Q: What is the target, and where does the antibody sit on it?

A: It is a DUF1797 domain-containing protein from Bacillaceae, possibly just one domain. The site spans the N-terminal helix, a neighboring strand and part of the C-terminal helix. Every structure and binding outcome here is predicted by modelling, not measured.

Q: The target sequence is: MSLDHIKNMLKTMMFYGNSQITQTVSKNQKTILSVSYKKENNMFEITYLEPAAIETHSDVDSTALAIEEAIHSHVKTPS

The starting antibody Fv is: VH: EVQLVESGGGLVQPGGSLRLSCAASGFTFSDYDMSWVRQAPGKGLEWVSLISDFDFIFYADSVKGRFIISRDNSKNTLYLQMNSLRAEDTAVYYCARDLDGYYSGVWGQGTTVTVSS VL: DIQLTQSPSFLSASVGDRVTITCRASQGVENYFAWYQQKPGKAPKLLIYGASSLQSGVPSRFSGSGSGTEFKLTISSLQPEDFATYYCQQSKYPSDITFGQGTRLEIK

How do we compare designs?

A: Each is judged against the reference, the best design so far, initially this Fv. Numbering is sequential along each chain. Antibody residues are marked VH or VL; unmarked residues are the target's.

Q: Take VH F56N/G101L. VH F56 lies against M1, M9, Q23, V25 and I71, while VH G101 grazes H5. What is the impact on binding strength?

A: Predicted strength falls sharply, with no reliable pose. A small polar amide probably covers that largely hydrophobic patch poorly, though the added leucine may also matter.

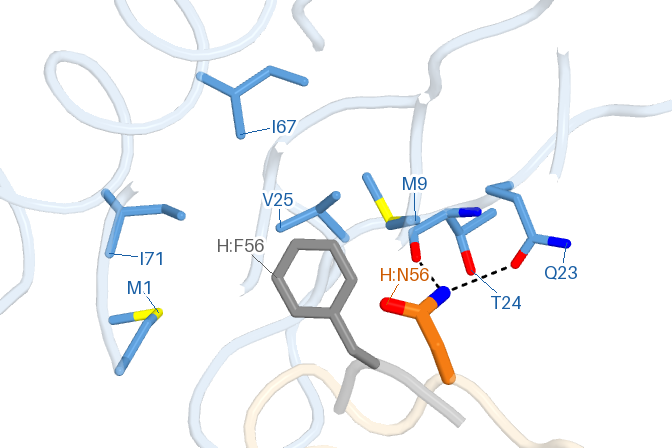
VH F56N near M9, V25 and I71, with the old side chain gray, the new one orange and the target blue. These views use one predicted model apiece and draw its polar contacts as dashes; the text follows the consensus of the predictions, so the two can differ.

Q: Consider VH S52N with VL Y32D. VH S52 brushes M1; VL Y32 hydrogen-bonds to D4 and rests on H5. What follows for target engagement?

A: Probably much weaker engagement, and the pose is uncertain. The new aspartate might repel D4.

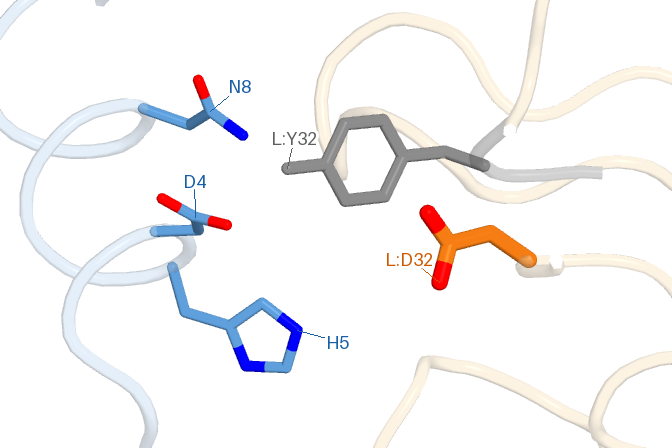
VL Y32D beside D4, H5 and N8.

Q: In VH D53E/Y102H, the aspartate being replaced bonds through its backbone to K27, and the tyrosine touches M1 and H5. Does binding drop?

A: Yes, it is predicted to drop steeply, without a credible pose. Histidine offers less hydrophobic surface, and the longer glutamate may fit badly.

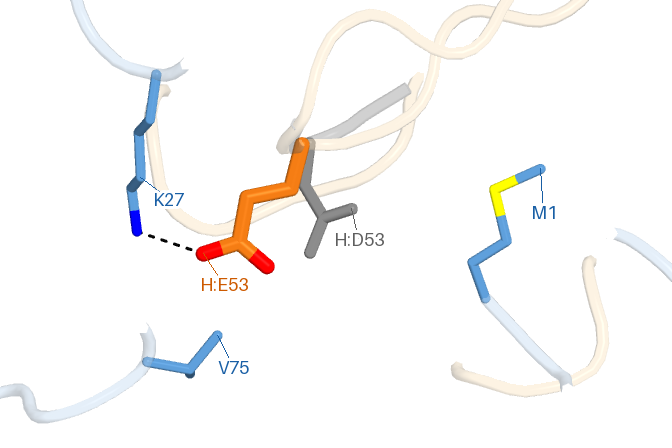
VH D53E with M1, K27 and V75.

Q: VH F56L with VL Y32G replaces the ring on M9, V25 and I71 and the one on D4 and H5. Up, down or flat?

A: Far down in the prediction, with no dependable pose. Leucine stays hydrophobic, but losing both rings may leave too little contact.

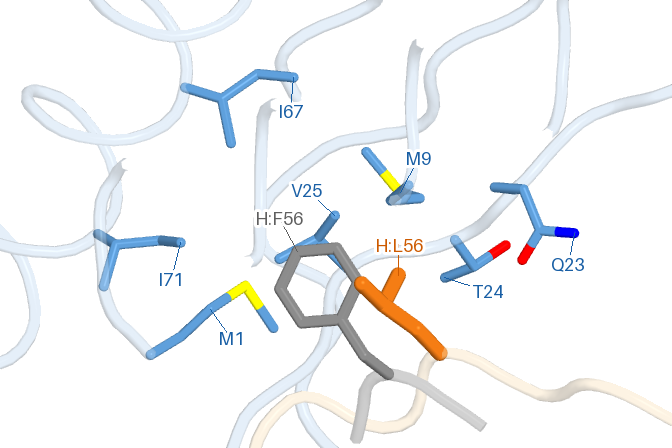
VH F56L near M9, V25 and I71.

Q: Take VH F54Y with VL P94A. VH F54 contacts V25, K27, I32, I71, H74 and V75 and pairs backbones with S26; VL P94 sits on M1 and H5. How does binding strength respond?

A: Predicted strength increases greatly, making this the reference. VH Y54 keeps most contacts, trading H74 and V75 for M1. VL A94 rests on T12 and hydrogen-bonds to it through its backbone, plausibly because alanine has the amide hydrogen that proline lacks.

The interface also shifts. VH D33 bonds to H5, the VH I57 backbone bonds to Q23, VH F58 moves from M1 to T12, and VL Y32 leaves D4 and H5. Neither change can be credited alone.

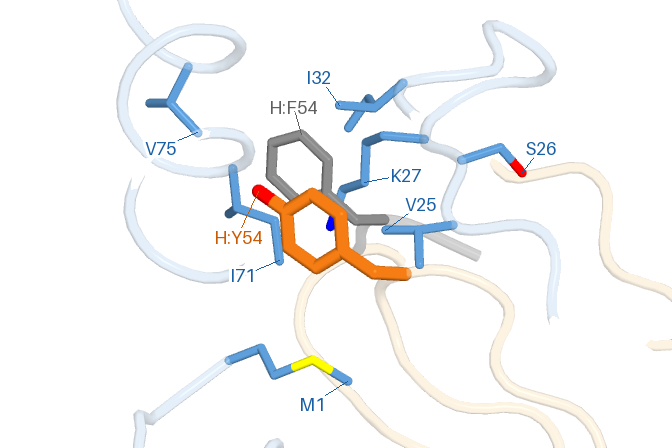
VH F54Y among V25, S26, K27, I32 and I71.

Q: Consider VH D53L with VL K92N. VH D53 touches M1 and bonds through its backbone to K27; the VL K92 backbone bonds to N8. What happens to engagement?

A: It is probably far weaker, with no trustworthy pose. Backbone bonds could survive either change, but leucine may be ill suited to the polar surroundings of the target's N-terminus and K27.

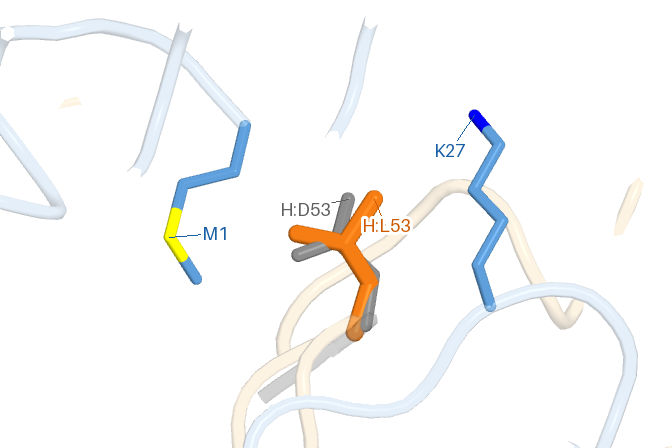
VH D53L beside M1 and K27.

Q: For VH S52R/I57T, the serine sits against M9 and the isoleucine backbone bonds to Q23. Does binding fall?

A: Yes, the prediction falls heavily and gives no clear pose. A long, charged arginine may not fit beside M9, although threonine could contribute.

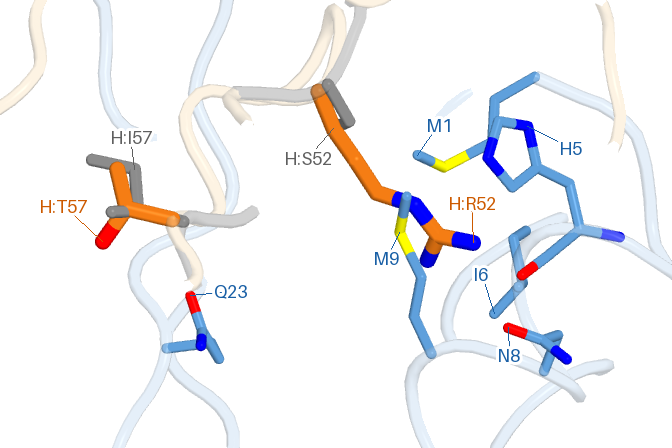
VH S52R/I57T laid onto the earlier pose, near M9 and Q23.

Q: VH S52A/Y102R changes that serine on M9 and a tyrosine that covers H5, N8 and M9 and hydrogen-bonds to N8. Up, down or flat?

A: Well down, as modelled, and no pose is convincing. Arginine likely replaces a ring poorly on this helix face, and the serine hydroxyl may also be missed.

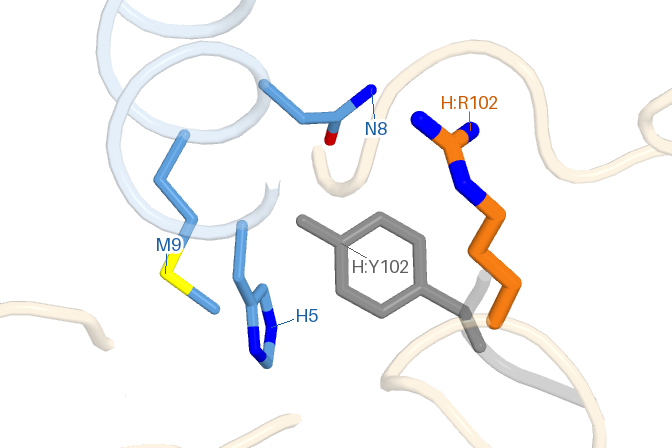
VH Y102R laid onto the earlier pose, by H5, N8 and M9.

Q: Take VH D100G with VL A94L. VH D100 skims S2 and H5; VL A94 touches T12 and bonds to it by its backbone. What is the effect on binding strength?

A: Predicted strength decreases. The VH G100 backbone bonds to H5, and VL L94 keeps T12 while reaching M9. At N8, a bond from VL Y32 replaces the one from VL K92. These contacts do not explain the loss, though leucine may crowd the helix.

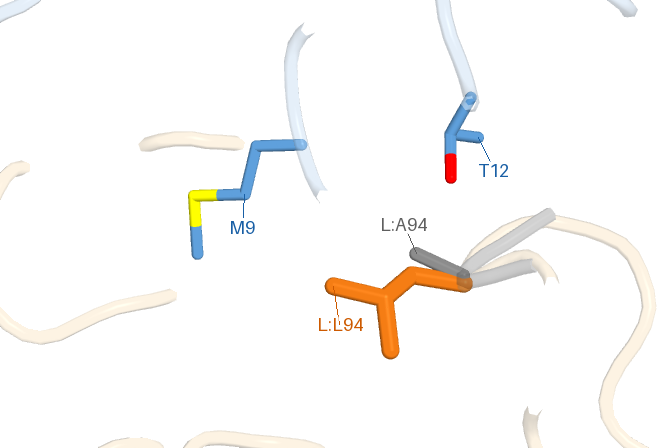
VL A94L against M9 and T12.

Q: Consider VH Y54R/I57Y. VH Y54 contacts M1, V25, K27, I32 and I71 and pairs with the S26 backbone; VH I57 bonds to Q23. What is the consequence for engagement?

A: Probably much weaker engagement, with the pose unresolved. Arginine would bring positive charge into a hydrophobic patch bordered by K27, though the new tyrosine's part is unknown.

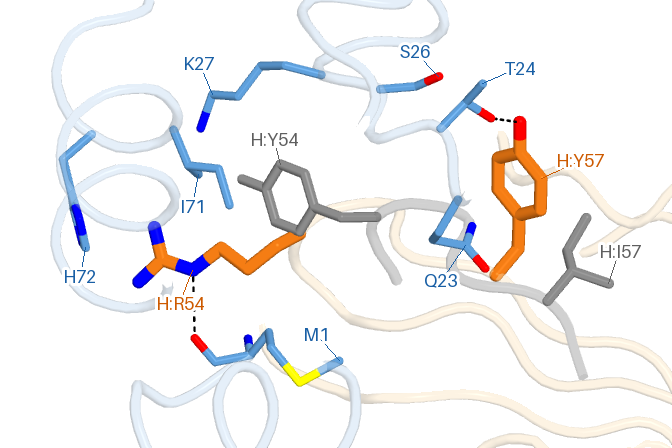
VH Y54R/I57Y near Q23, S26, K27 and I71.

Q: In VH D33P with VL Y93T, the aspartate bonds to H5 and the tyrosine lies along K11, T12, F15 and Y16. Does binding drop?

A: Yes, a large drop is predicted, with no reliable pose. Proline cannot supply the carboxylate's bond, and threonine is probably too short to span that surface.

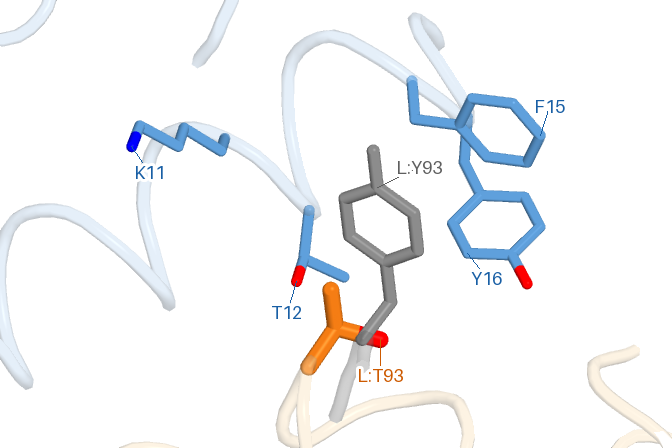
VL Y93T alongside K11, T12, F15 and Y16.

Q: VH Y102F with VL S95A removes hydroxyls from the ring on H5, N8 and M9, which bonds to N8, and from the serine on Y16. Up, down or flat?

A: Up in the prediction, and this becomes the reference. VH F102 keeps H5 and M9 but loses N8, while VL A95 stays on Y16. Nonpolar packing may be worth more here than that hydrogen bond.

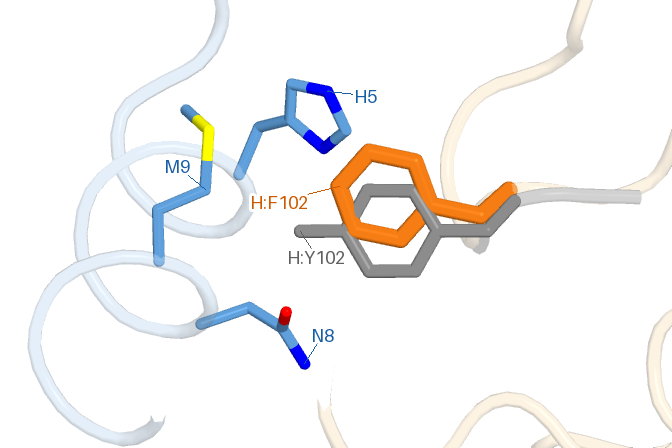
VH Y102F beside H5, N8 and M9.

Q: Take VH Y103F with VL K92L/D96G. VH Y103 has no lasting target contact, the VL K92 backbone bonds to N8, and VL D96 touches and hydrogen-bonds to Y16. What happens to binding strength?

A: Predicted strength increases, so all three changes enter the reference. VH F103 still makes no steady contact, VL L92 keeps the N8 bond, and VL G96 only brushes Y16. VH F58 gains M13, VH F102 touches N8 and the VL A94 backbone bonds to N8, while VH K64 loses S19. The loops may settle better against the helix, but no single cause stands out.

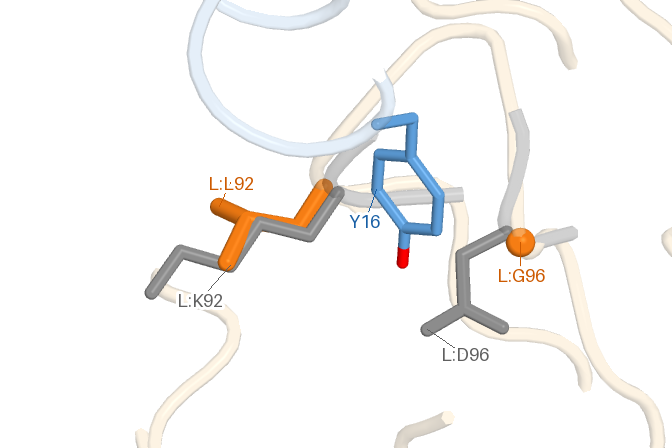
VL K92L/D96G, shown with Y16.

Q: Consider VH I57N with VL L92V. The old residues bond through their backbones to Q23 and N8, respectively. What follows for engagement?

A: Probably little change, so the reference stays. Both bonds persist, suggesting that these positions work mainly through the backbone.

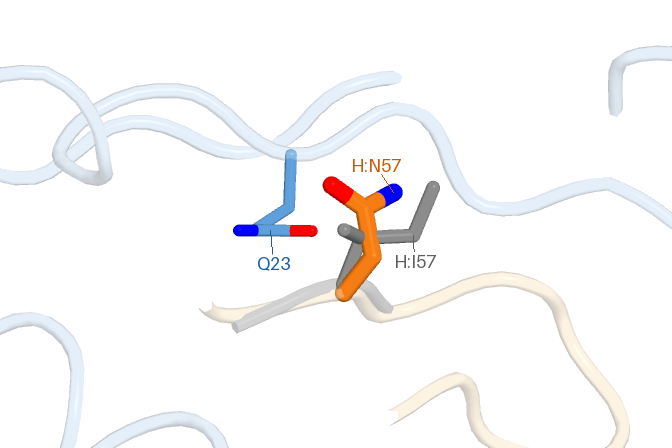
VH I57N next to Q23.

Q: For VH I57L/F102W with VL Y93L, VH I57 bonds to Q23, VH F102 covers H5, N8 and M9, and VL Y93 spans K11, T12, F15 and Y16. Does binding fall?

A: Yes, it is predicted to fall a long way. VH L57 keeps its bond, VH W102 adds one to H5, and VL Y32 adds one to N8. However, VL L93 trades the tyrosine's packing for a backbone bond to T12, VH F58 loses M13, and VL A94 loses N8 and M9. The new bonds apparently cannot offset the lost packing, and tryptophan's bulk may contribute.

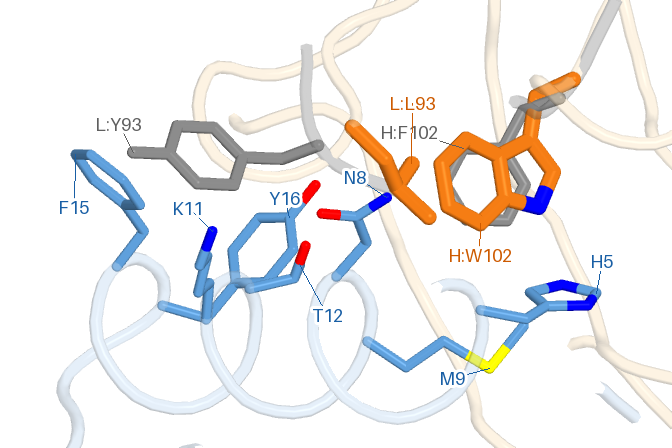
VH F102W and VL Y93L by H5, M9, T12, F15 and Y16.

Q: Now VH D55N with VL A94H. VH D55 bonds to S26; VL A94 nestles against M9 and T12, with backbone bonds to N8 and T12. Up, down or flat?

A: Down, as modelled. VH N55 keeps S26, but VL H94 has no stable target contact, suggesting that it is too bulky. K27 gains a salt bridge to VH D31 and loses its bond to VH D53.

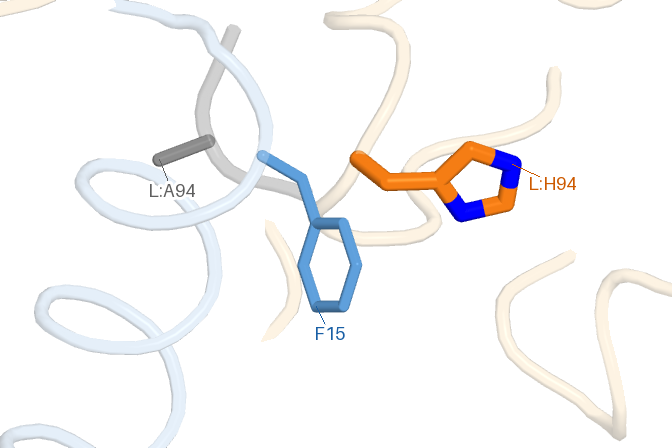
VL A94H with F15, the old binder laid onto the new pose.

Q: Take VH D53W/D55S/D100Q. VH D53 touches M1 and bonds to its backbone and to K27, VH D55 bonds to S26, and VH D100 grazes H5. What is the impact on binding strength?

A: Predicted strength decreases greatly, leaving no credible pose. Tryptophan may crowd M1, and losing these acidic groups could also matter.

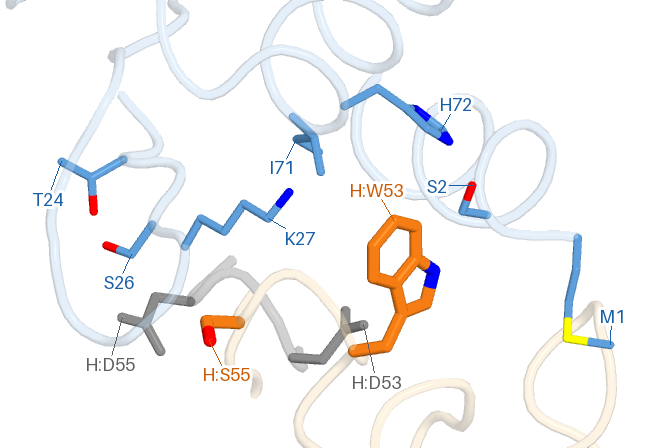
VH D53W/D55S near M1, S26 and K27.

Q: Which design is best overall?

A: The one carrying VH F54Y/Y102F/Y103F and VL K92L/P94A/S95A/D96G. It is predicted to bind far better than the start, with a confidently modelled interface.

Its sequence is: VH: EVQLVESGGGLVQPGGSLRLSCAASGFTFSDYDMSWVRQAPGKGLEWVSLISDYDFIFYADSVKGRFIISRDNSKNTLYLQMNSLRAEDTAVYYCARDLDGFFSGVWGQGTTVTVSS VL: DIQLTQSPSFLSASVGDRVTITCRASQGVENYFAWYQQKPGKAPKLLIYGASSLQSGVPSRFSGSGSGTEFKLTISSLQPEDFATYYCQQSLYAAGITFGQGTRLEIK

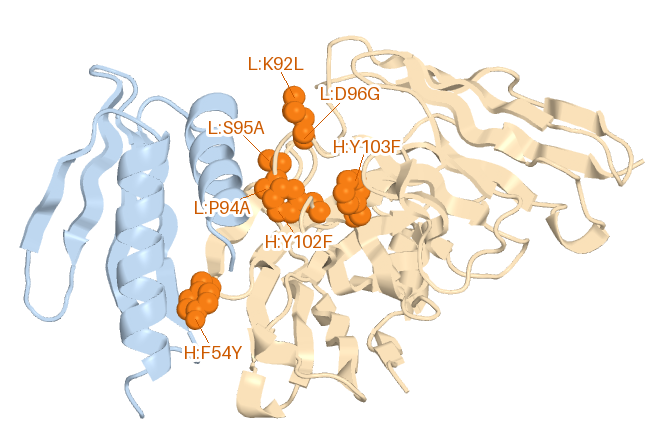
The final complex, with the target pale blue, the binder pale orange and the changed side chains as orange spheres.

Q: What does this target want from a binder?

A: The predictions favor aromatic rings on its largely hydrophobic surfaces: VH Y54 and VH F56 around M1 and V25, VH F58 on M9, T12 and M13, VH F102 on H5, N8 and M9, and VL Y93 along K11, T12, F15 and Y16. They favor small residues at VL 94 to 96, especially alanine at VL 94, whose backbone reaches N8 and T12.

Polar anchors complete the interface: VH D33 to H5, VH D53 to M1 and K27, and VH D55 to S26. VH 57 and VL 92 bond through their backbones and tolerate some substitutions.

The predictions disfavor shrinking those rings or replacing them with arginine, adding bulk at VL 94, and replacing VH S52 or VH D53. Because changes always come in combination, each single-position preference remains an inference.